The binder covered a patch of the Bacillus transcription factor YdeB built around the exposed edge of a β-strand. Methionines and other nonpolar side chains lay along this edge and in a neighbouring loop, with charged residues scattered around them.

Target sequence: MFEVGDSIFYPMQGAGIIESIEVKEVQGEIQQYFIIRLLLKKMEVMIPISKMDISRIRMVVDSHTLDNVLNNFHNGESDFSLSYKQRFKLNTEKMKTGNIEEGAEVVRDLLRIEKGKSLNSSEKLMLGNASKFLISEFSLVKGITDIQAKELLFS

The starting design was a 71-residue minibinder: RRIYVAKVGGELHIFRPADPEEEGEESEREILEAMRLAADLSGDVRHVYNAEELEEMTAEELAALLEEAAQ

Here is the predicted structure of the unmutated complex.
Amino acid sequence: MFEVGDSIFYPMQGAGIIESIEVKEVQGEIQQYFIIRLLLKKMEVMIPISKMDISRIRMVVDSHTLDNVLNNFHNGESDFSLSYKQRFKLNTEKMKTGNIEEGAEVVRDLLRIEKGKSLNSSEKLMLGNASKFLISEFSLVKGITDIQAKELLFS
Amino acid sequence: RRIYVAKVGGELHIFRPADPEEEGEESEREILEAMRLAADLSGDVRHVYNAEELEEMTAEELAALLEEAAQ
């Protein structure tokens, strides 16, 4: 159950915080909306409280889960047997899940490919976005700066 | 205040600037980019409204937006 003050992850937008509830009258009926501040962008998202359970928005993971993600990020193996088309499709699907482990795999695998050759523009954009989403959640969960989160992931 | 509506995973999400005093071309650009990323999840970028327009919507207009989001 979501509450004001909760830290959340919004798929394809990154980490956010439920800052408040606003009340709107629709069709003579009172509706309550969560106001979520997105940390990567200076914007808010309004979502009916009743729709949160069916949204793809999730609570941020706990610190223990994050430590496991970080370990798999550094130590996990990549599958380089896929063609560009297969890899791009797979990574796109991973990004859409909003799952932190899958997002970390996208970042890890694209970085490892980049060491051997230049990524094309679509993969560079995906790597940039996936990295920002991952950094935003790491920063929020660990209570550290973006620079510190980058150091954990990319050192 | 301007609001931006996108269809995300079959439902409507409403985006707006976090600071009304910082509204402008840069804030709008960031929101439109966020909406494009959201549309990649759903394949649709819906509408640009302002807060007054949303408050003035009839029940039929709002229901139509919600039904389109369900598809």
């Amino acid at each position: 159950m979501f509450e004001v003050g909760d830290s959340i992850f919004y798929p394809m937008q990154g980490a956010g915080i439920i800052e408040s509830i606003e009340v709107k009258e629709v069709q003579g009926e009172i509706q309550q909306y969560f106001i979520i501040r997105l940390l990567l962008k200076k914007m808010e998202v309004m979502i009916p409280i009743s729709k949160m359970d069916i949204s793809r928005i999730r609570m941020v993971v706990d610190s223990h889960t994050l430590d496991n993600v970080l370990n798999n990020f550094h130590n996990g193996e990549s599958d380089f047997s896929l063609s560009y088309k297969q890899r791009f499709k797979l990574n796109t699907e991973k990004m859409k899940t909003g799952n932190i482990e899958e997002g970390a795999e996208v970042v890890r695998d694209l970085l490892r490919i980049e060491k051997g050759k230049s990524l094309n523009s679509s993969e560079k954009l995906m790597l940039g976005n996936a990295s920002k989403f991952l950094i935003s959640e790491f920063s929020l969960v660990k209570g550290i700066t973006d620079i510190q989160a980058k150091e954990l992931l990319f050192s | 205040r301007r609001i931006y509506v996108a269809k995300v995973g079959g439902e409507l999400h409403i985006f707006r600037p976090a600071d009304p005093e910082e509204e402008g071309e840069e804030s709008e650009r960031e929101i439109l980019e966020a909406m494009r990323l959201a549309a990649d999840l759903s394949g649709d970028v819906r509408h640009v409204y302002n807060a007054e327009e949303l408050e003035e919507m009839t029940a039929e207009e709002l229901a139509a937006l919600l039904e389109e989001a369900a598809q």

All structures and effects on binding described here were predicted by computation, and none was measured in a laboratory. At the start, the binder's second strand and the loop after it made backbone hydrogen bonds to target K42, E44 and M46, while its first helix lay against target M12 and M43. Each new design was made from the best one so far, called the parent, and compared with it.

The first substitution, A18H, changed a loop alanine that bonded to the backbone of target K42 and rested against K42, M43 and E44. It was predicted to be harmless but no improvement, and the parent was retained. Histidine preserved the backbone bond, reached target R37 and hydrogen-bonded to E44. There appeared to be room for a larger residue, although an exposed hydrogen bond may offer little over one made with water.

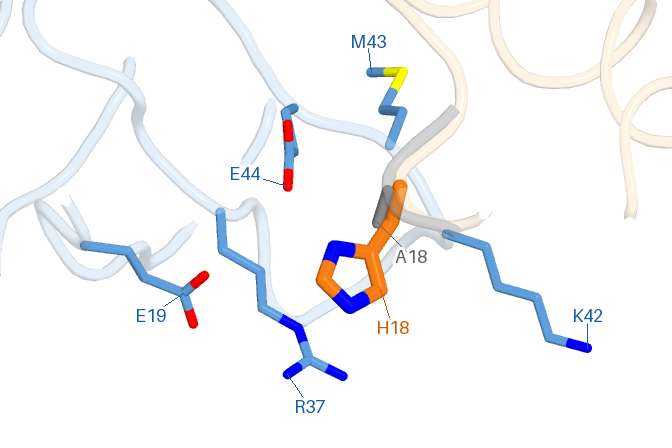
A18H beside target R37, K42, M43 and E44, with the old side chain gray, the new one orange and target residues blue. Here and below, any dashes link polar atoms that lie close in one sampled model; the text counts only contacts that most of the models share.

A18G/I31L/D40E altered the same alanine and two residues of the first helix: I31, which touched target M43, and D40, which had a backbone hydrogen bond with target K96. The result was a predicted loss. The binder could not be placed reliably on the target. Glycine may have loosened the loop, but its effect could not be separated from the others.

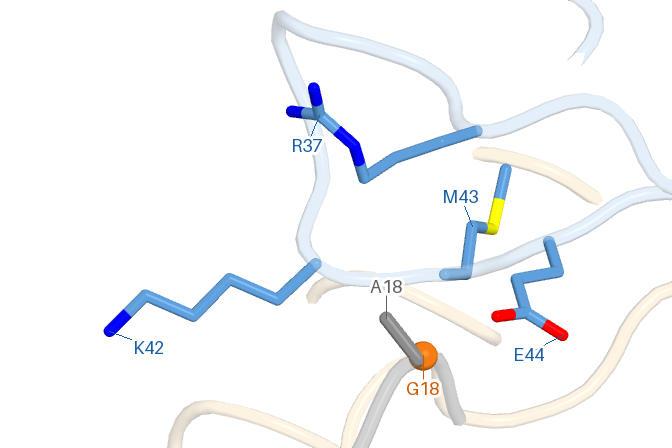
A18G with target R37, K42, M43 and E44.

In L37Y, an aromatic ring replaced a first-helix leucine lying against target M12. Predicted binding hardly changed, and the substitution was not kept. Tyrosine still met M12, extended to target L125, N129 and F133, and hydrogen-bonded to N129. These additions may have been offset nearby, where binder D40 lost its bond to target K96 and binder L41 left target P11.

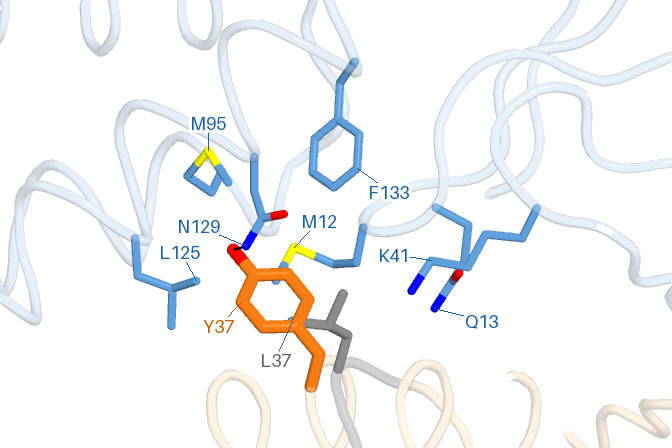
L37Y among target residues including M12, L125, N129 and F133.

E11G removed a second-strand glutamate that only grazed target K51 and I54. This was predicted to be helpful, and the design became the parent. Glycine remained at the fringe of K51, binder L66 gained contact with target V26, and binder D40 lost its bond to target K96. The contacts did not clearly explain the gain; glycine may have eased the backbone's turn into the strand.

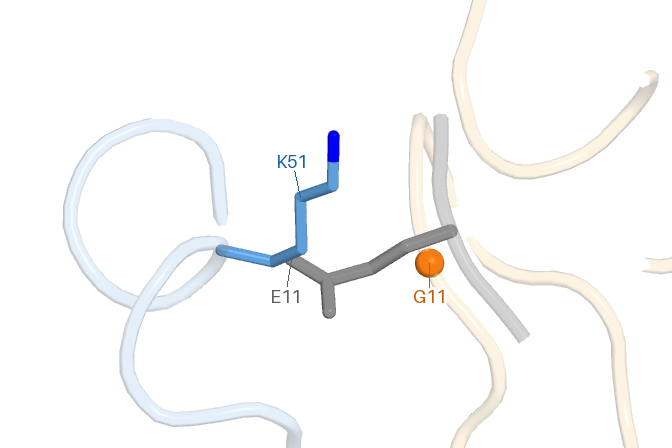
E11G near target K51, with the old binder superimposed on the new pose.

I14L/F15L/A34L put leucine at three central positions. Binder I14 had paired with target M46 through the backbone and leaned on it, F15 had covered target M43 and V45, and A34 had touched M43 while its backbone bonded to target Q13. A large predicted loss followed, with no dependable model of the complex. Nonpolar character alone seemed insufficient, suggesting that shape mattered at one or more of these sites.

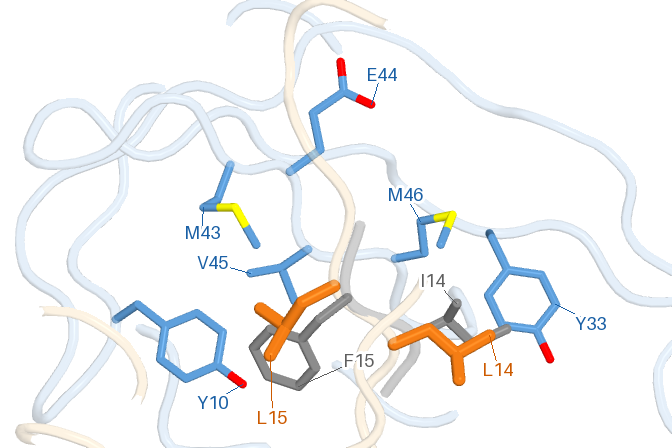
I14L and F15L with target Y10, Y33 and M43 through M46.

The next design, F15Q/A38Q/L41V, changed that phenylalanine and two helix residues. A38 had lain against target Y10, and L41 against target P11 and K96, with a backbone hydrogen bond to R56. The combination was predicted to be very harmful, and no convincing arrangement of the pair emerged. Burying glutamine amides in a nonpolar patch could have been costly, as could the shorter reach of valine.

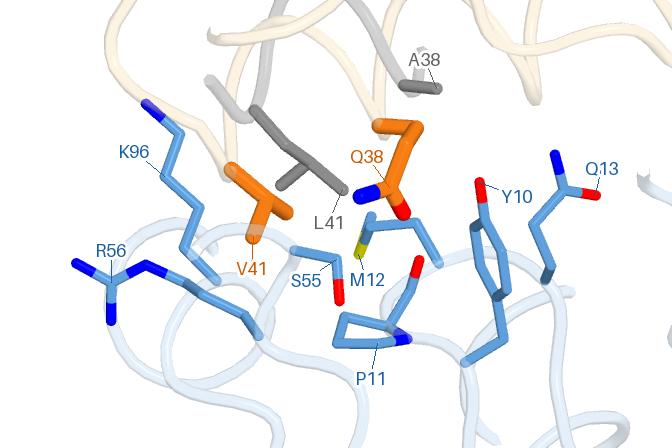
L41V and A38Q near target Y10, P11, R56 and K96.

L41Y alone enlarged the leucine beside target P11, R56 and K96. It was predicted to be neutral, so the parent stood. Tyrosine contacted all three and hydrogen-bonded to R56, but binder E22 lost its salt bridge to target K42 and binder L66 parted from target V26. This end of the helix apparently accepted a ring without profiting from it.

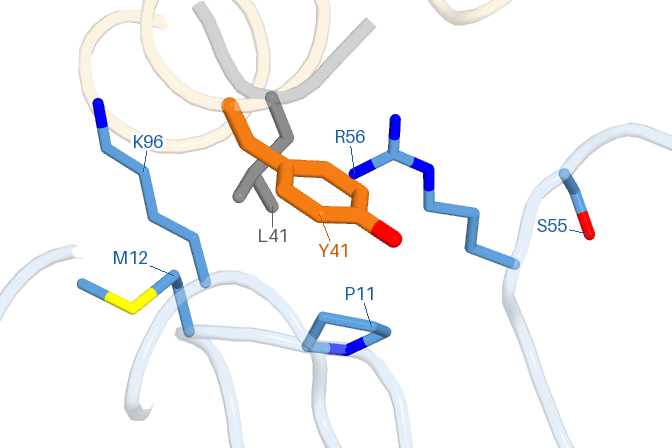
L41Y with target P11, M12, S55, R56 and K96.

F15L/A18D/L37M involved the phenylalanine over target M43 and V45, the alanine by target R37, K42 and M43, and the leucine on target M12. The predicted loss was large. With the binder's position uncertain, no new contacts could be assigned. Aspartate might have been repelled by target E44, or the smaller residue at binder position 15 might have left a gap.

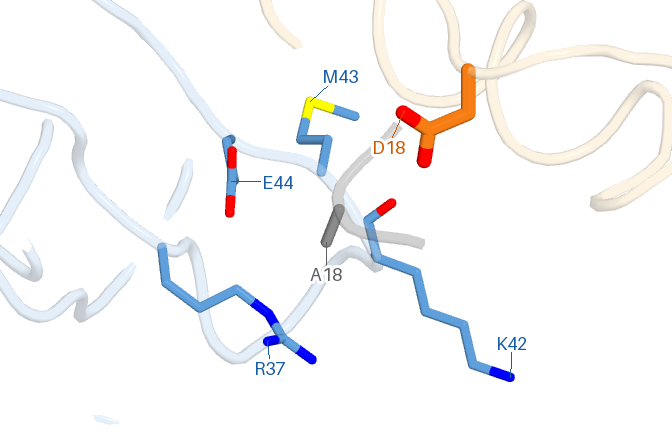
A18D near target R37, K42, M43 and E44, with the variant superimposed on the earlier pose.

G10I placed a branched side chain on a loop glycine whose backbone bonded to target K51. It was predicted to be harmful, and the complex could not be modelled with confidence. Glycine readily adopts backbone angles that isoleucine resists, so the turn before the second strand may have been strained.

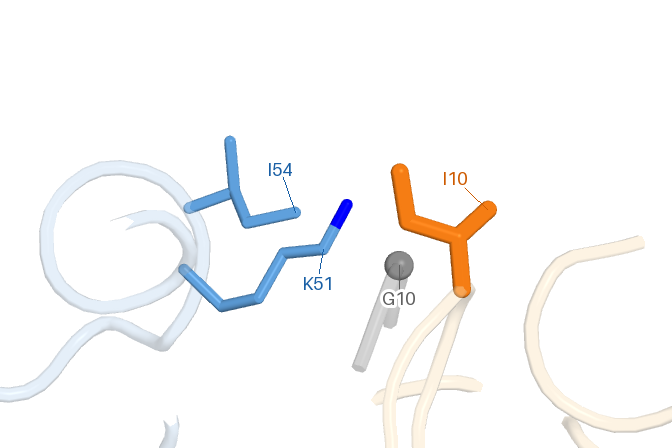
G10I beside target K51 and I54.

F15L was then made by itself, replacing the ring that covered target M43 and V45. This single substitution produced a large predicted loss and left no trustworthy binding geometry. Leucine probably could not fill the space occupied by the broad, flat ring. It could have accounted for the losses of both earlier designs containing it, although that did not clear the accompanying substitutions.

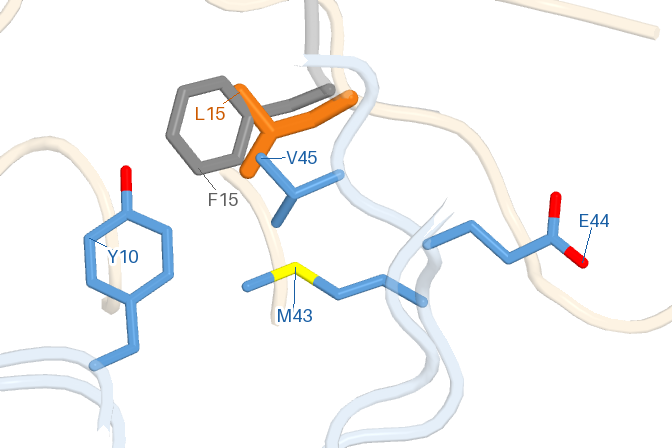
F15L with target Y10, M43, E44 and V45.

H13F/R16K/I31W changed two strand residues and the helix isoleucine on target M43. Binder H13 had hydrogen-bonded to target Y10 and touched Y10 and I47. Binder R16 had formed salt bridges with target E22 and E44, paired with the E44 backbone and lain across M46. Together the substitutions were predicted to be harmful, and the binding mode was unresolved. Lysine's shorter reach or tryptophan's bulk offered possible explanations, but neither was tested alone.

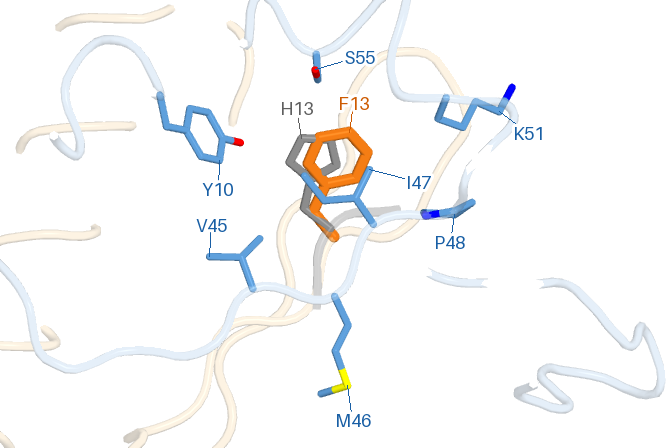
H13F among target residues including Y10, I47, P48 and S55.

R16W/A18G/I31L replaced that salt-bridging arginine, the alanine bonded to target K42 and the isoleucine on target M43. The design suffered a large predicted loss, yielding no credible placement of the binder. Removing a positive charge beside two target glutamates while making the adjoining loop more flexible may have undermined the strand pairing.

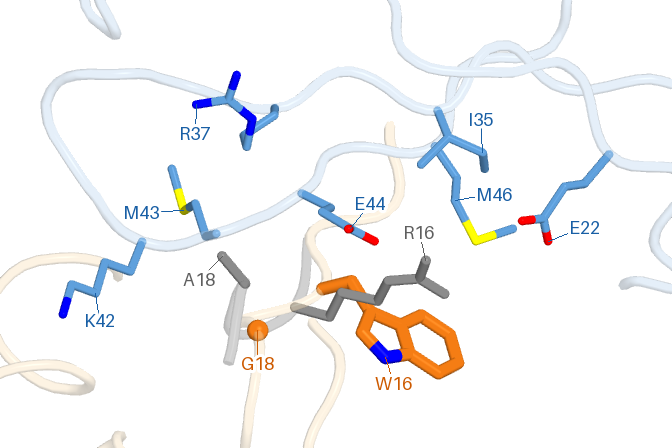
R16W and A18G near target E22, K42, E44 and M46.

Near the binder's amino terminus, I3E changed a loop residue that had no persistent contact with the target. It brought a predicted gain and was carried forward. The glutamate formed a salt bridge with target K24 and touched M46. Binder R1 also paired with target E44 and binder I14 met target Y33, while binder L66 left target V26. Complementary charges probably helped secure the terminus at the rim of the interface.

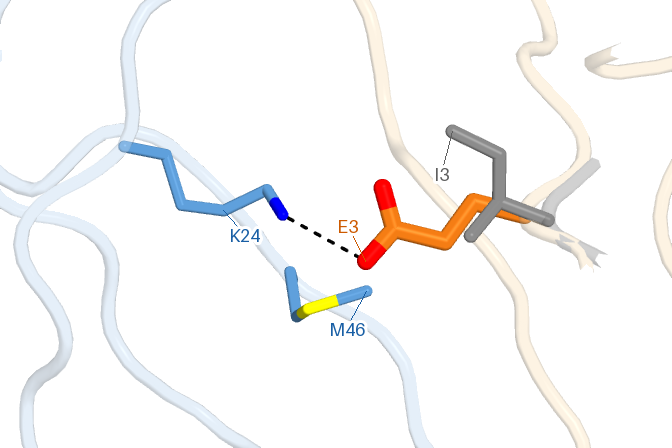
I3E with target K24 and M46.

On this parent, F15L/A34T/L37I altered the residues facing target M43 and V45, Q13 and M43, and M12, respectively. The set was predicted to be harmful. The new residues retained those partners, and threonine hydrogen-bonded to target Q13 and K41, but binder A38 lost contact with target Y10. Given the earlier result for F15L, a likely reading was that leucine reached the same neighbours as phenylalanine while fitting them less well.

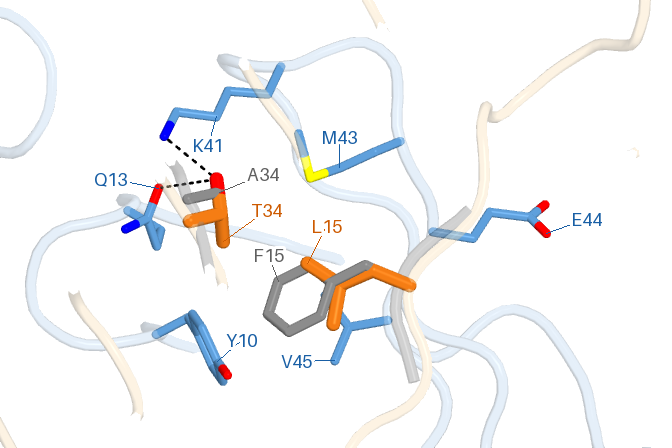
A34T and F15L near target Q13, K41, M43 and V45.

L66I moved the branch point of a third-helix side chain that touched target Q27. It was predicted to be harmless, without enough benefit to replace the parent. Isoleucine made no lasting target contact, suggesting that this peripheral interaction had contributed little.

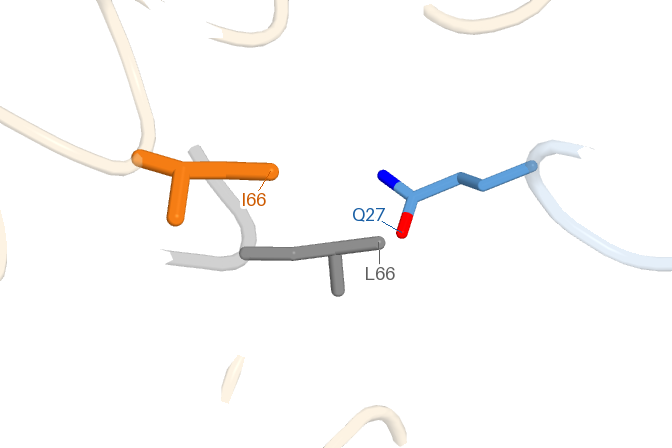
L66I near target Q27, with the old binder superimposed on the new pose.

L12I/S42A/E56Q changed a strand leucine that brushed target M46 and P48, along with residues in the first and second helices that lacked regular target contacts. The combination was predicted to be helpful and became the parent. Binder Q56 lay against target Y84 and hydrogen-bonded to N120. I12 made only light contacts, now including target V26, Q27 and I47, and A42 had no consistent partner. The glutamine's interactions or isoleucine's preference for strands could have contributed, but the credit could not be divided.

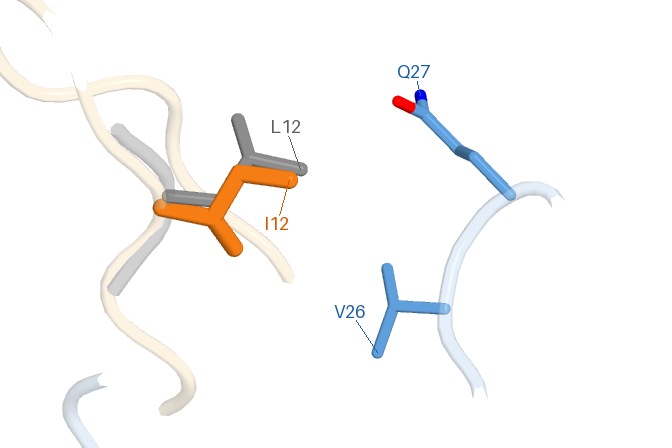
L12I beside target V26 and Q27.

L37Q substituted an amide side chain for the leucine on target M12, and the outcome was a predicted loss. Glutamine hydrogen-bonded to target Q13 but gave up M12. Since tyrosine had kept that contact and been tolerated, covering the methionine seemed more valuable than adding a polar bond.

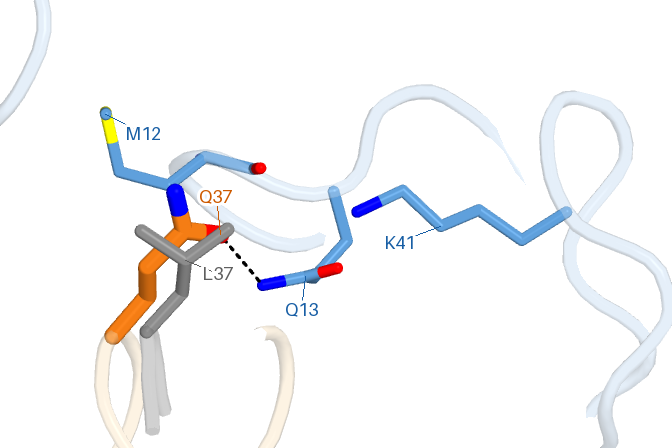
L37Q with target M12, Q13 and K41.

K7R/H13F/A59V changed a first-strand lysine that skimmed target Q27, the histidine against target Y10 and I47, and a third-helix alanine that by then had no stable target contact. A predicted gain made this design the parent. Phenylalanine gave up Y10 and settled against target I47, P48, I54 and S55, while binder R7 and V59 gained no contacts. Binder I12 now engaged target V26 and made a backbone hydrogen bond with Y33, although binder L41 lost its bond to target R56. Broader packing by the ring was a plausible cause, though not an isolated one. H13F had also appeared in an unfavorable combination, showing how little a group's outcome revealed about each member.

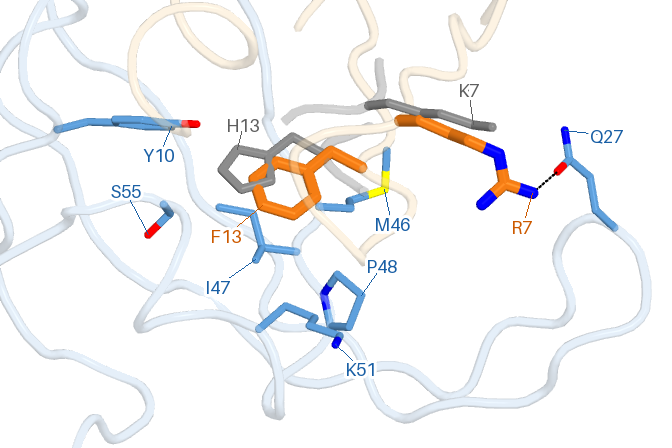
H13F and K7R near target Y10, Q27, I47, P48 and S55.

F13W/E23D/E30D enlarged that ring and shortened two binder glutamates: E23, in a loop without a regular target partner, and E30, in the first helix at the margin of target M43. This was predicted to be harmful. Tryptophan touched target Y10, I47 and S55 but lost P48 and I54. Binder D30 formed a salt bridge with target K41, and binder A34 lost its bond to target Q13. The larger ring may have fitted less well, or the helix may have shifted unfavorably.

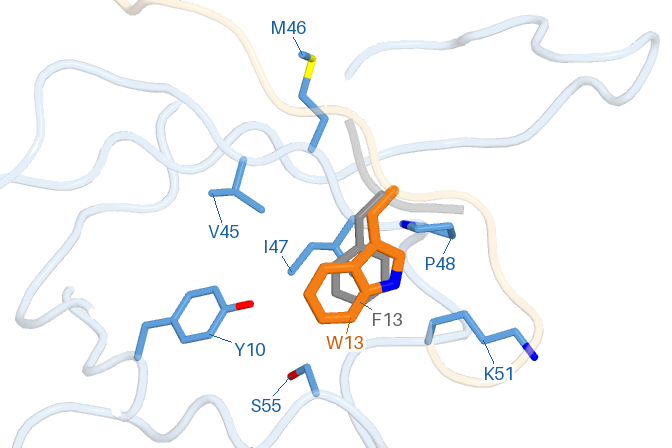
F13W among target residues including Y10, I47, P48 and S55.

The best design overall thus carried I3E/K7R/E11G/L12I/H13F/S42A/E56Q/A59V. It represented a large predicted gain over the start, and its interface was modelled with confidence.

Final sequence: RREYVARVGGGIFIFRPADPEEEGEESEREILEAMRLAADLAGDVRHVYNAEELEQMTVEELAALLEEAAQ

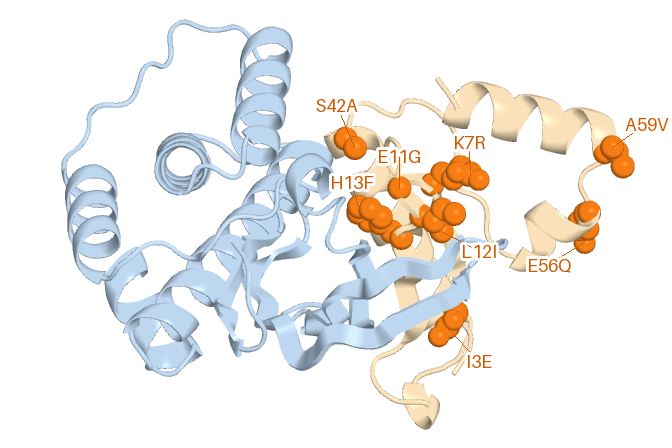
The whole final complex, with the target pale blue, the binder pale orange and side chains that differ from the start as orange spheres.

The predictions favored a binder that paired with the target's strand edge, through backbone bonds from binder I14, R16 and A18 to target M46, E44 and K42. The clearest side-chain preference was for phenylalanine at binder position 15, beside target V45. Phenylalanine at 13 against target I47 and P48, isoleucine at 14 and arginine at 16 were also favored, though only on the evidence of combined substitutions. On the first helix, the best design kept I31 and the small A34 against target M43, while either leucine or tyrosine served at 37, over target M12, and at 41, by target P11 and K96. At the rim, the predictions favored glutamate at binder position 3 facing target K24, and glycines at 10 and 11. They argued against shrinking binder F15, putting a branched residue at 10, or trading the nonpolar contact at 37 for a hydrogen bond.